Our target is a secreted protein-like protein from Hirschia, or possibly one domain of it: MRYSFKAIQRSLVFSTLAAASIFITANAQQLSADQSLTIKRDLAGVLGEVHYIRTLCNGSKDQYWRNFMSDFLKHEAISQQRKSLFTAAFNRGYKFQSQRLSRCDSKVAILEVTLASKGRRMAESIAAQYMN

We start from this 66-residue minibinder: MREREAESDRDDGNPSSPSLRFVNRLIRAFEAEIDEALPDLPDNDDDTLELAIEEVAEVEDEEQEE

Computed backbone of the complex, before any changes:
Amino acid sequence: MRYSFKAIQRSLVFSTLAAASIFITANAQQLSADQSLTIKRDLAGVLGEVHYIRTLCNGSKDQYWRNFMSDFLKHEAISQQRKSLFTAAFNRGYKFQSQRLSRCDSKVAILEVTLASKGRRMAESIAAQYMN
Amino acid sequence: MREREAESDRDDGNPSSPSLRFVNRLIRAFEAEIDEALPDLPDNDDDTLELAIEEVAEVEDEEQEE
């Protein structure tokens, strides 16, 4: 049992930490066209989710996020494929929350902040792509 | 005094300028929503809301008319 080769255990600890750091930095610089498209589709979904929450809490006349979705399509859906993709994501996000949320309460308010924070980060990633 | 971005807008042919302005408006809209909802809310951990399920059965591809 006297092998003196436990070197493997001590080295893996540092490897994991370094890998995590590299991913964070690389992400900030390395959005590919496929990742950018995925973020835009996911952002359309978030717009649908927050749109439902506004209609739940303020009534169906609240079109605030749906109007942003219309503008999003104008600027980011330059093809029919993209338009269909983003519209489907918006409608799925709306429907998903409509199946889970029936009352405007404090849990919905917390969810709204969480979704807005996620949407902001997605939009910031898109903006960074346009600045390069 | 309207020449902040309007002049560069027609000069450059940079395709990102109108789209960048829109995305910046969207960022501000999300920020306003957070600030309005958060005067006393405890901090939340963000959860990944990967709930956008892609189905090809699109919805209102062209629901306007026929």

The site is largely helical. The binder's second helix lies along it, running from the target's Tyr130 and Met131, past Leu43, Phe68 and Trp65, to Val113, with the charged Arg54, Asp71, Glu112 and Arg120 alongside. Every structure here is computed, and so is every verdict on whether binding rises, falls or holds. Mutations are always in the binder, and each design is compared with the parent, the best design so far.

We begin with Ala29Glu + Asp46Asn, and the predicted effect on affinity is detrimental. In the parent, Ala29 rests against the target's Trp65 and Phe68, while Asp46 has no lasting contact. The mutant cannot be placed with confidence, but a carboxylate pushed against aromatic rings is a plausible culprit.

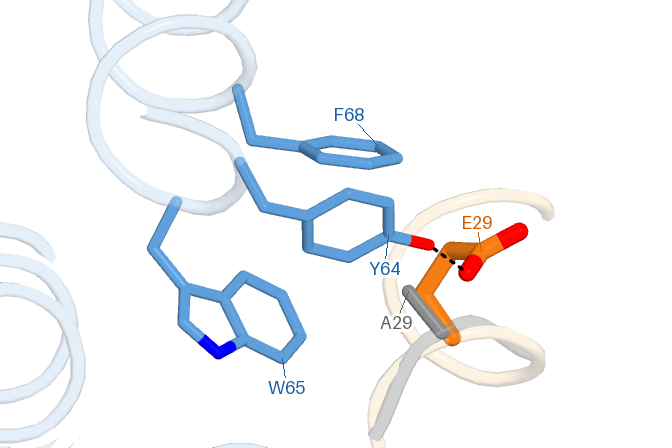
Ala29Glu beside the target's Tyr64, Trp65 and Phe68, with the old side chain gray, the new one orange and target residues blue. Here and below, any dashes link polar atoms that lie close in one sampled model; only those that persist from model to model count as bonds in the text.

The binder bearing Asp35Asn + Thr48Ala is predicted to perform like the parent. The pose shifts, but neither position holds on to the target before or after, so we keep the parent.

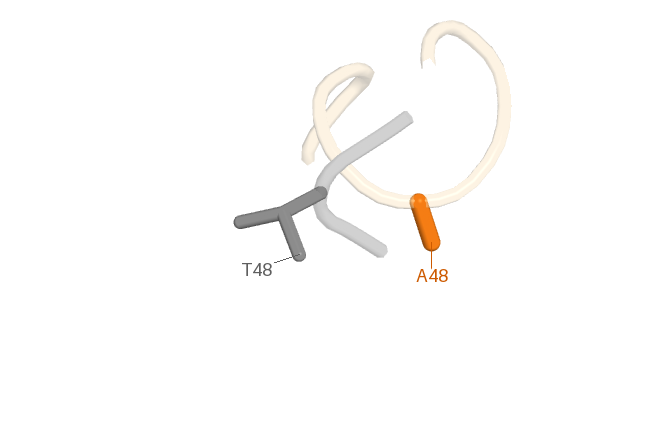
Thr48Ala, with the old binder laid onto the new pose and no target residue close enough to draw.

Honestly, the Leu26Gly + Glu33Gly + Ile34Ala mutant looks like a big step backward in the prediction. Leu26 covered the target's Leu43 and Phe68, Glu33 paired with its Arg54, and Ile34 lay on its Ala116 and Ser117. No reliable pose remains. The mutations strip away those side chains, and two glycines may also loosen the helix.

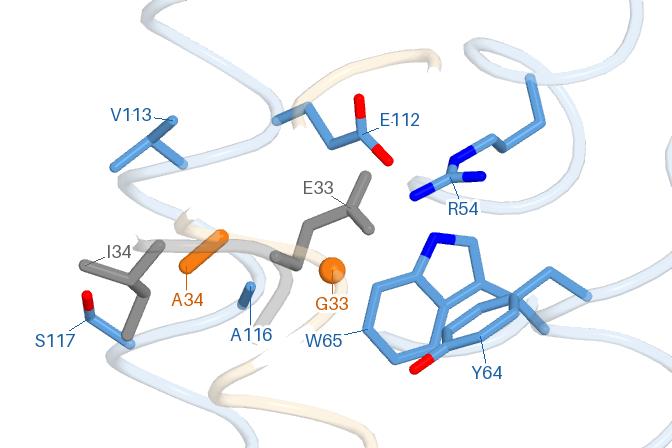
Glu33Gly + Ile34Ala among the target's Arg54, Trp65, Glu112, Ala116 and Ser117.

For Ser16Leu + Glu50Leu + Glu54Asn + Glu60Leu, predicted affinity stays flat. The first three positions remain off the interface. In a shifted pose, position 60 trades a graze of the target's Asn91 for packing on its Arg100, and the binder's Ile34 reaches the target's Val113. New contacts, then, need not mean a better design.

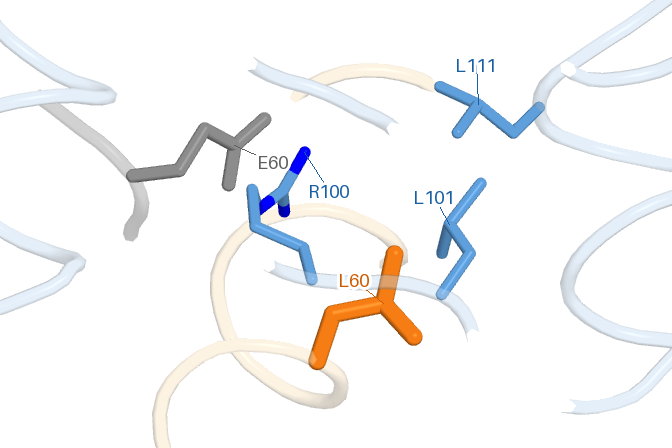
Glu60Leu near the target's Arg100, Leu101 and Leu111, with the old binder laid onto the new pose.

One would expect the Glu50Pro + Ile53Lys variant to bind about as tightly as the parent. Both positions are in the third helix, and neither engages the target in either design. The pose moves and the binder's Leu26 leaves the target's Leu43, yet even a helix-disrupting proline seems tolerated here.

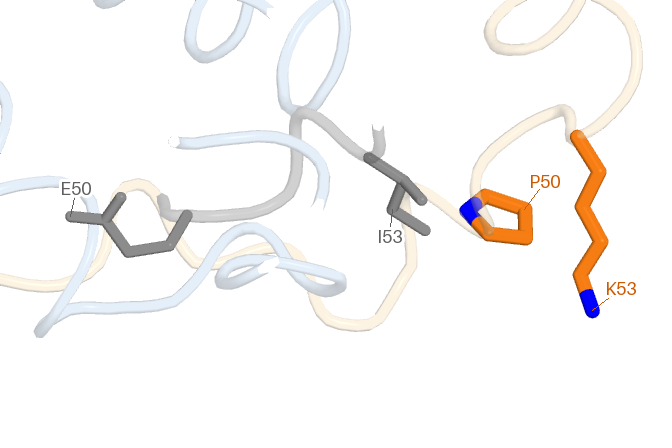
Glu50Pro + Ile53Lys, with the old binder laid onto the new pose and no target residue in range.

The predicted effect of Ile27Leu + Ala29Phe + Glu33Arg is strongly detrimental. Ile27 sat on the target's Ala123 and Glu124, and we have no trustworthy pose to show what leucine does there. Phenylalanine may crowd the target's Trp65 and Phe68, and arginine would put a positive charge where glutamate paired with the target's Arg54.

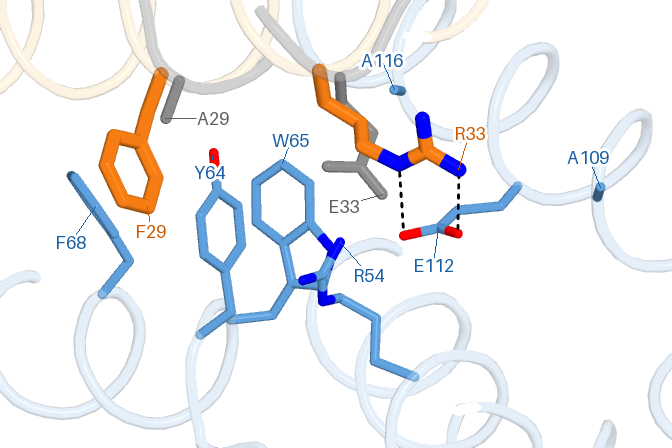
Glu33Arg + Ala29Phe near the target's Arg54, Tyr64, Trp65, Phe68 and Glu112.

The binder bearing Val23Tyr + Ile27Val + Glu63Ser is predicted to outperform the parent. Tyr23 keeps valine's contacts with the target's Ala123, Ile126, Ala127 and Tyr130, reaches on to Leu43 and Phe72, and hydrogen-bonds to Glu76. Val27 keeps isoleucine's partners, position 63 stays clear of the target, and the binder's Phe22 loses the target's Phe68 as the pose shifts. A ring that fills space and ends in a polar group is the likeliest explanation, though it isn't tested alone. This becomes the parent.

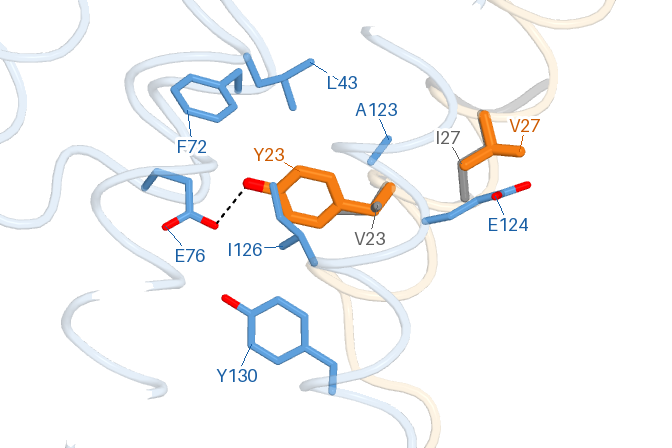
Val23Tyr + Ile27Val among the target's Leu43, Phe72, Glu76, Ala123, Glu124, Ile126 and Tyr130.

Frankly, the Pro42Ala mutant looks like a wash in the model. Neither residue makes a steady contact from this spot late in the second helix. A shift brings the binder's Thr48 onto the target's Ile110, with no evident benefit.

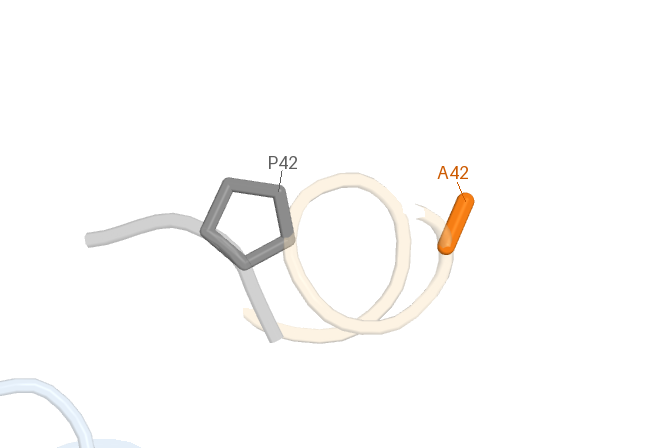
Pro42Ala, with the old binder laid onto the new pose and no target residue near enough to show.

With Phe30Ser + Glu33Asn + Asp61Ala, predicted affinity drops sharply. Phe30 was nestled among the target's Leu43, Trp65, Ala116, Gly119 and Arg120, and serine could hardly fill that space. Asparagine also removes the charge that paired with the target's Arg54, while Asp61 had no regular partner. The model finds no convincing pose.

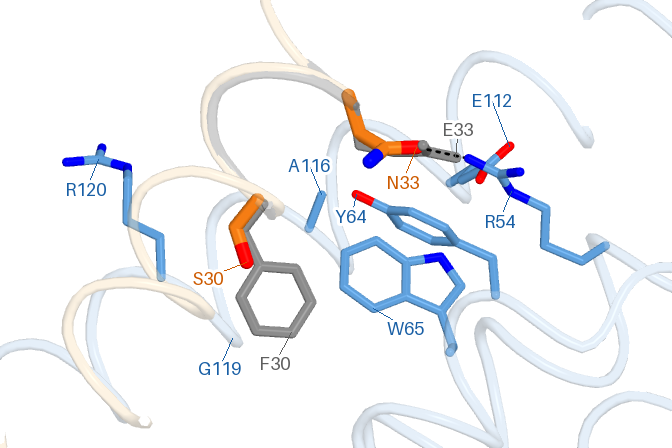
Phe30Ser + Glu33Asn with the target's Arg54, Trp65, Glu112, Ala116, Gly119 and Arg120.

One would expect the Leu20Phe + Phe22Ser + Phe30Asn variant to bind much more weakly than the parent. Leu20 lay against the target's Ala127, Tyr130 and Met131, and Phe22 against its Asp71, Phe72 and His75. The new pose is uncertain, but exchanging both phenylalanines for small polar residues presumably sacrifices much of the buried surface.

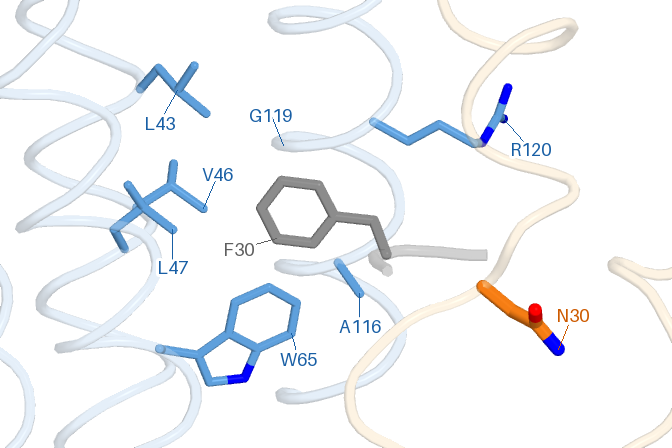
Phe30Asn, laid onto the parent's pose, among the target's Leu43, Val46, Leu47, Trp65 and Arg120.

For Asp35Asn + Glu62Leu, no effect on affinity is expected. The pose shifts, but both positions stay off the interface, which probably explains why their charges are dispensable.

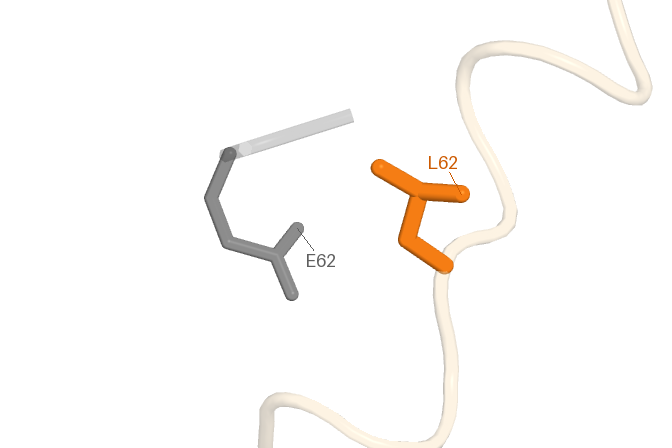
Glu62Leu, with the old binder laid onto the new pose and no target residue within drawing distance.

The binder bearing Leu20Met + Phe30Leu + Glu33Asn + Leu49Asn is predicted to underperform the parent. This time we have a pose to read, albeit a shifted one. Met20 loses the target's Ala127, Leu30 falls short of its Leu43, and Asn33 keeps its Trp65 but forfeits the salt bridge to Arg54. Asn49 only brushes the target. The binder's Leu26 and Ala29 pick up the target's Trp65 and Tyr64, respectively, but that apparently doesn't compensate.

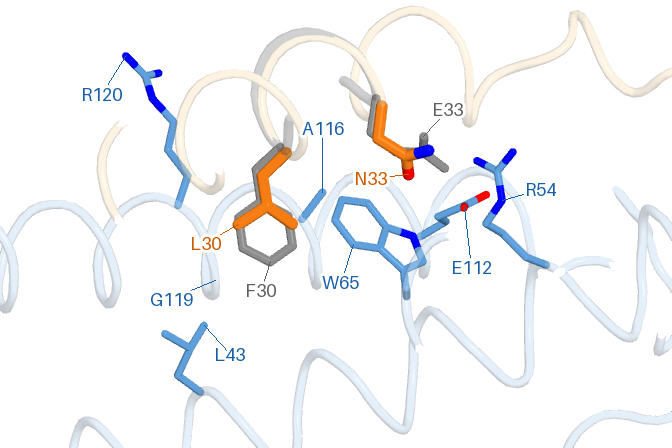
Phe30Leu + Glu33Asn beside the target's Leu43, Arg54, Trp65, Glu112, Ala116 and Arg120.

The Ser16Gly mutant, honestly, looks like a draw in the prediction. The pose moves, but this loop position has no steady hold on the target as either residue.

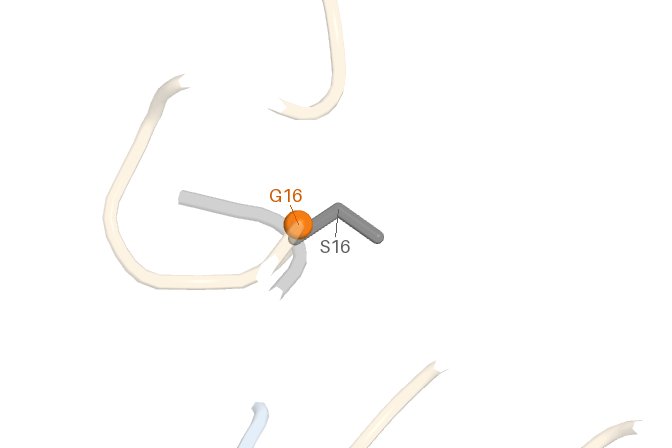
Ser16Gly, with no target residue close enough to draw.

With Glu55Ile, predicted affinity holds level. Glutamate had no stable partner, whereas isoleucine meets the target's Ile110 in a shifted pose, and the binder's Val56 meets the target's Thr114. The contacts don't explain why this added packing earns nothing.

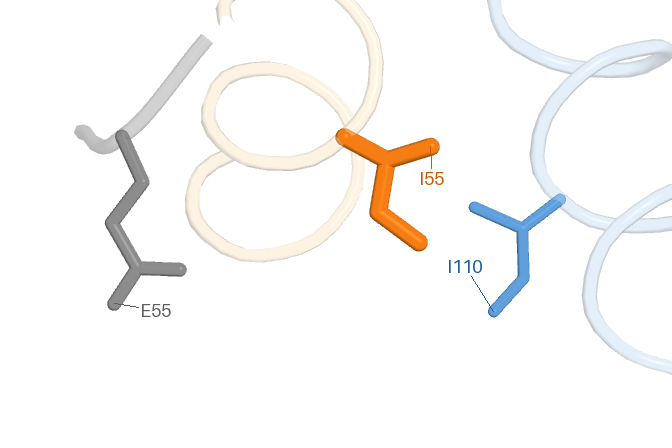
Glu55Ile next to the target's Ile110, with the old binder laid onto the new pose.

One would expect the Phe22Tyr + Ala29Ile + Phe30Gln + Leu49Met variant to bind far more weakly than the parent. No dependable pose emerges, so we reason from the old one. Glutamine puts an amide into Phe30's largely nonpolar pocket, and isoleucine adds bulk against the target's Trp65 and Phe68. The hydroxyl added at 22, by the target's His75, may matter too, while Leu49 had no steady contact to lose.

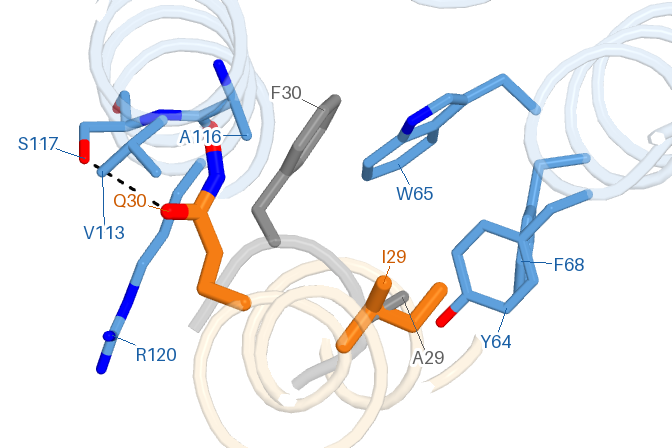
Phe30Gln + Ala29Ile near the target's Tyr64, Trp65, Phe68, Ala116 and Arg120.

The predicted effect of Ser19Arg + Glu33Asp + Glu36Arg + Thr48Ala is beneficial. Serine simply lay against the target's Tyr130, but Arg19 hydrogen-bonds to it and to the backbone of the target's His75. Asp33 preserves the salt bridge to the target's Arg54. The previously unengaged position 36 now brings a like charge near that same arginine, and Ala48 grazes the target's Ile110.

Elsewhere, the binder's Ala29, Leu41 and Glu55 gain the target's Tyr64, Ile110 and Lys107, respectively, while Tyr23 slips off the target's Leu43. Arg19's hydrogen bonds are an attractive explanation, but we can't separate the four mutations, and all pass into the new parent.

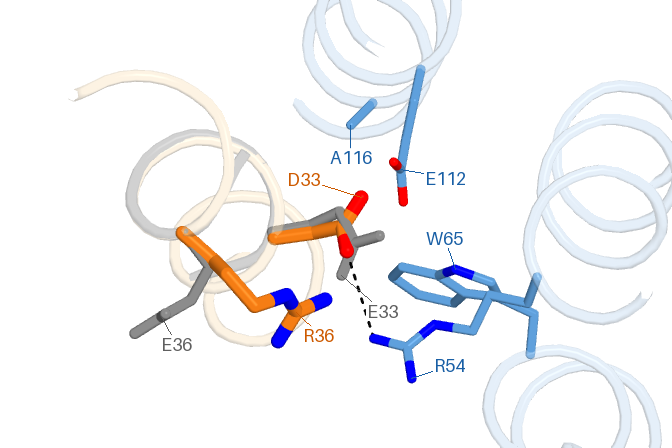
Glu33Asp + Glu36Arg facing the target's Arg54, Trp65, Glu112 and Ala116.

The binder bearing Ala37Val is predicted to outperform the parent. Alanine only skimmed the target's Val113, whereas valine settles against its Ala109, Glu112 and Val113. The binder's Tyr23 regains the target's Leu43, although Val27 and Glu55 let go of the target's Arg120 and Lys107. Here a single mutation earns the credit, probably by filling a shallow gap, and we carry it forward.

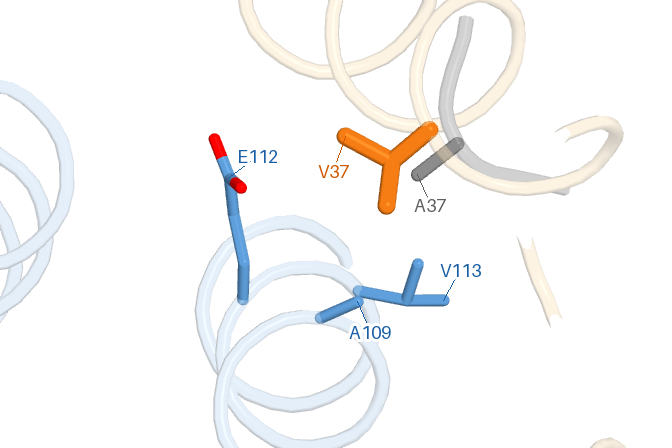
Ala37Val against the target's Ala109, Glu112 and Val113.

In the model, the Pro42Ala + Leu49Tyr mutant looks like an improvement. Yet neither new residue holds the target, and position 49 even gives up light contact with its Ile110 and Val113. The gains lie elsewhere, as the binder's Val27, Phe30 and Leu41 reach the target's Arg120, Val46 and Ser106, respectively. Pro42Ala alone was neutral in an earlier parent, so the cause is unclear and may be indirect. We keep both mutations.

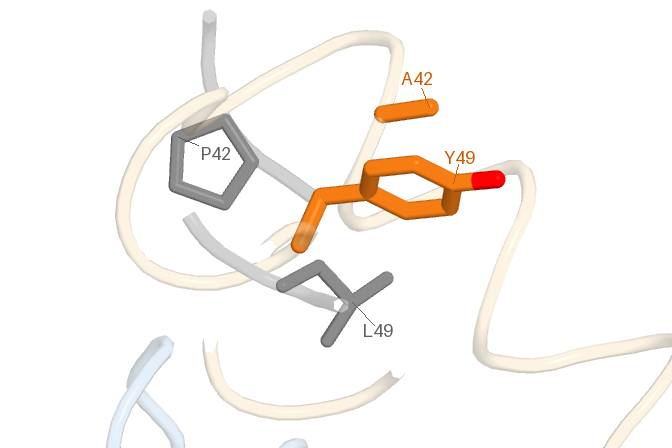
Leu49Tyr + Pro42Ala, with the old binder laid onto the new pose and no target residue in range.

With Asn14Gly + Arg19Tyr + Val37Arg + Glu60Asn, predicted affinity goes down. Tyr19 keeps the hydrogen bond to the target's His75 backbone, but loses the one to Tyr130 and a salt bridge that Arg19 now makes with Glu76. Arg37 pairs with the target's Glu112 but abandons its Val113. Asn60 reduces a salt bridge with the target's Arg120 to a hydrogen bond, and position 14 stays unengaged. The binder's Tyr23 and Ala52 also lose the target's Leu43 and Ile110. Together, these losses seem to outweigh the new ion pair.

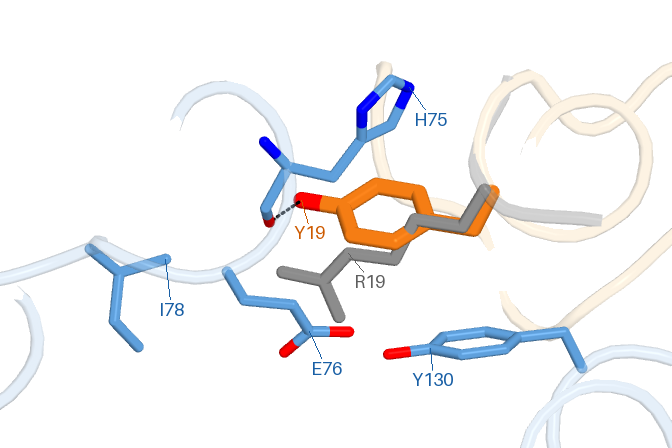
Arg19Tyr beside the target's His75, Glu76, Ile78 and Tyr130.

The best design is therefore the one that added Pro42Ala + Leu49Tyr. It has a confidently modelled interface and is predicted to bind far better than the starting design: MREREAESDRDDGNPSSPRLRFYNRLVRAFEADIDRVLPDLADNDDDAYELAIEEVAEVEDESQEE

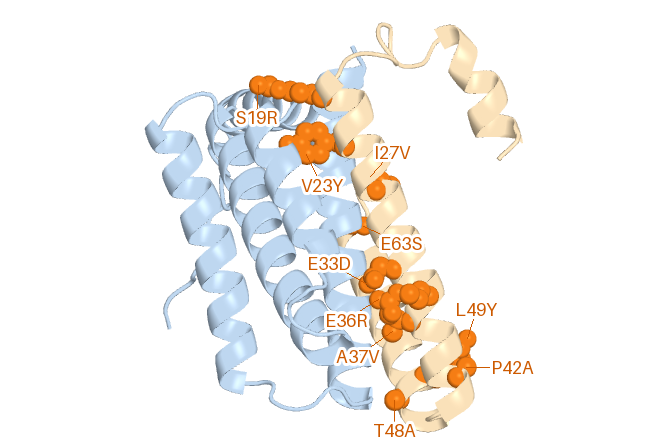
The whole final complex, with the target pale blue, the binder pale orange and side chains that differ from the start as orange spheres.

So what does this target want? The predictions favor a helix with a nonpolar face, built around the binder's Phe22, Tyr23, Leu26 and Phe30. Position 30 appears to need a large aromatic ring beside the target's Leu43 and Trp65, and tyrosine at 23 combines packing with a hydrogen bond to the target's Glu76. The binder's Leu20, Val27, Ile34 and Val37 extend that face, while Ala29 stays small against the target's aromatic rings.

Around the edges, they favor arginine at binder position 19, reaching the target's His75, Glu76 and Tyr130, and an acid at 33, either glutamate or aspartate, facing the target's Arg54. The binder's Arg25 and Glu60 add salt bridges to the target's Asp71 and Arg120.

They argue against smaller or polar residues at 30, bulk or charge at 29, and losing the negative charge at 33, although those changes always came with others. Most mutations confined to the binder's loop at 16 or its third helix make little predicted difference, so the second helix is where to look first.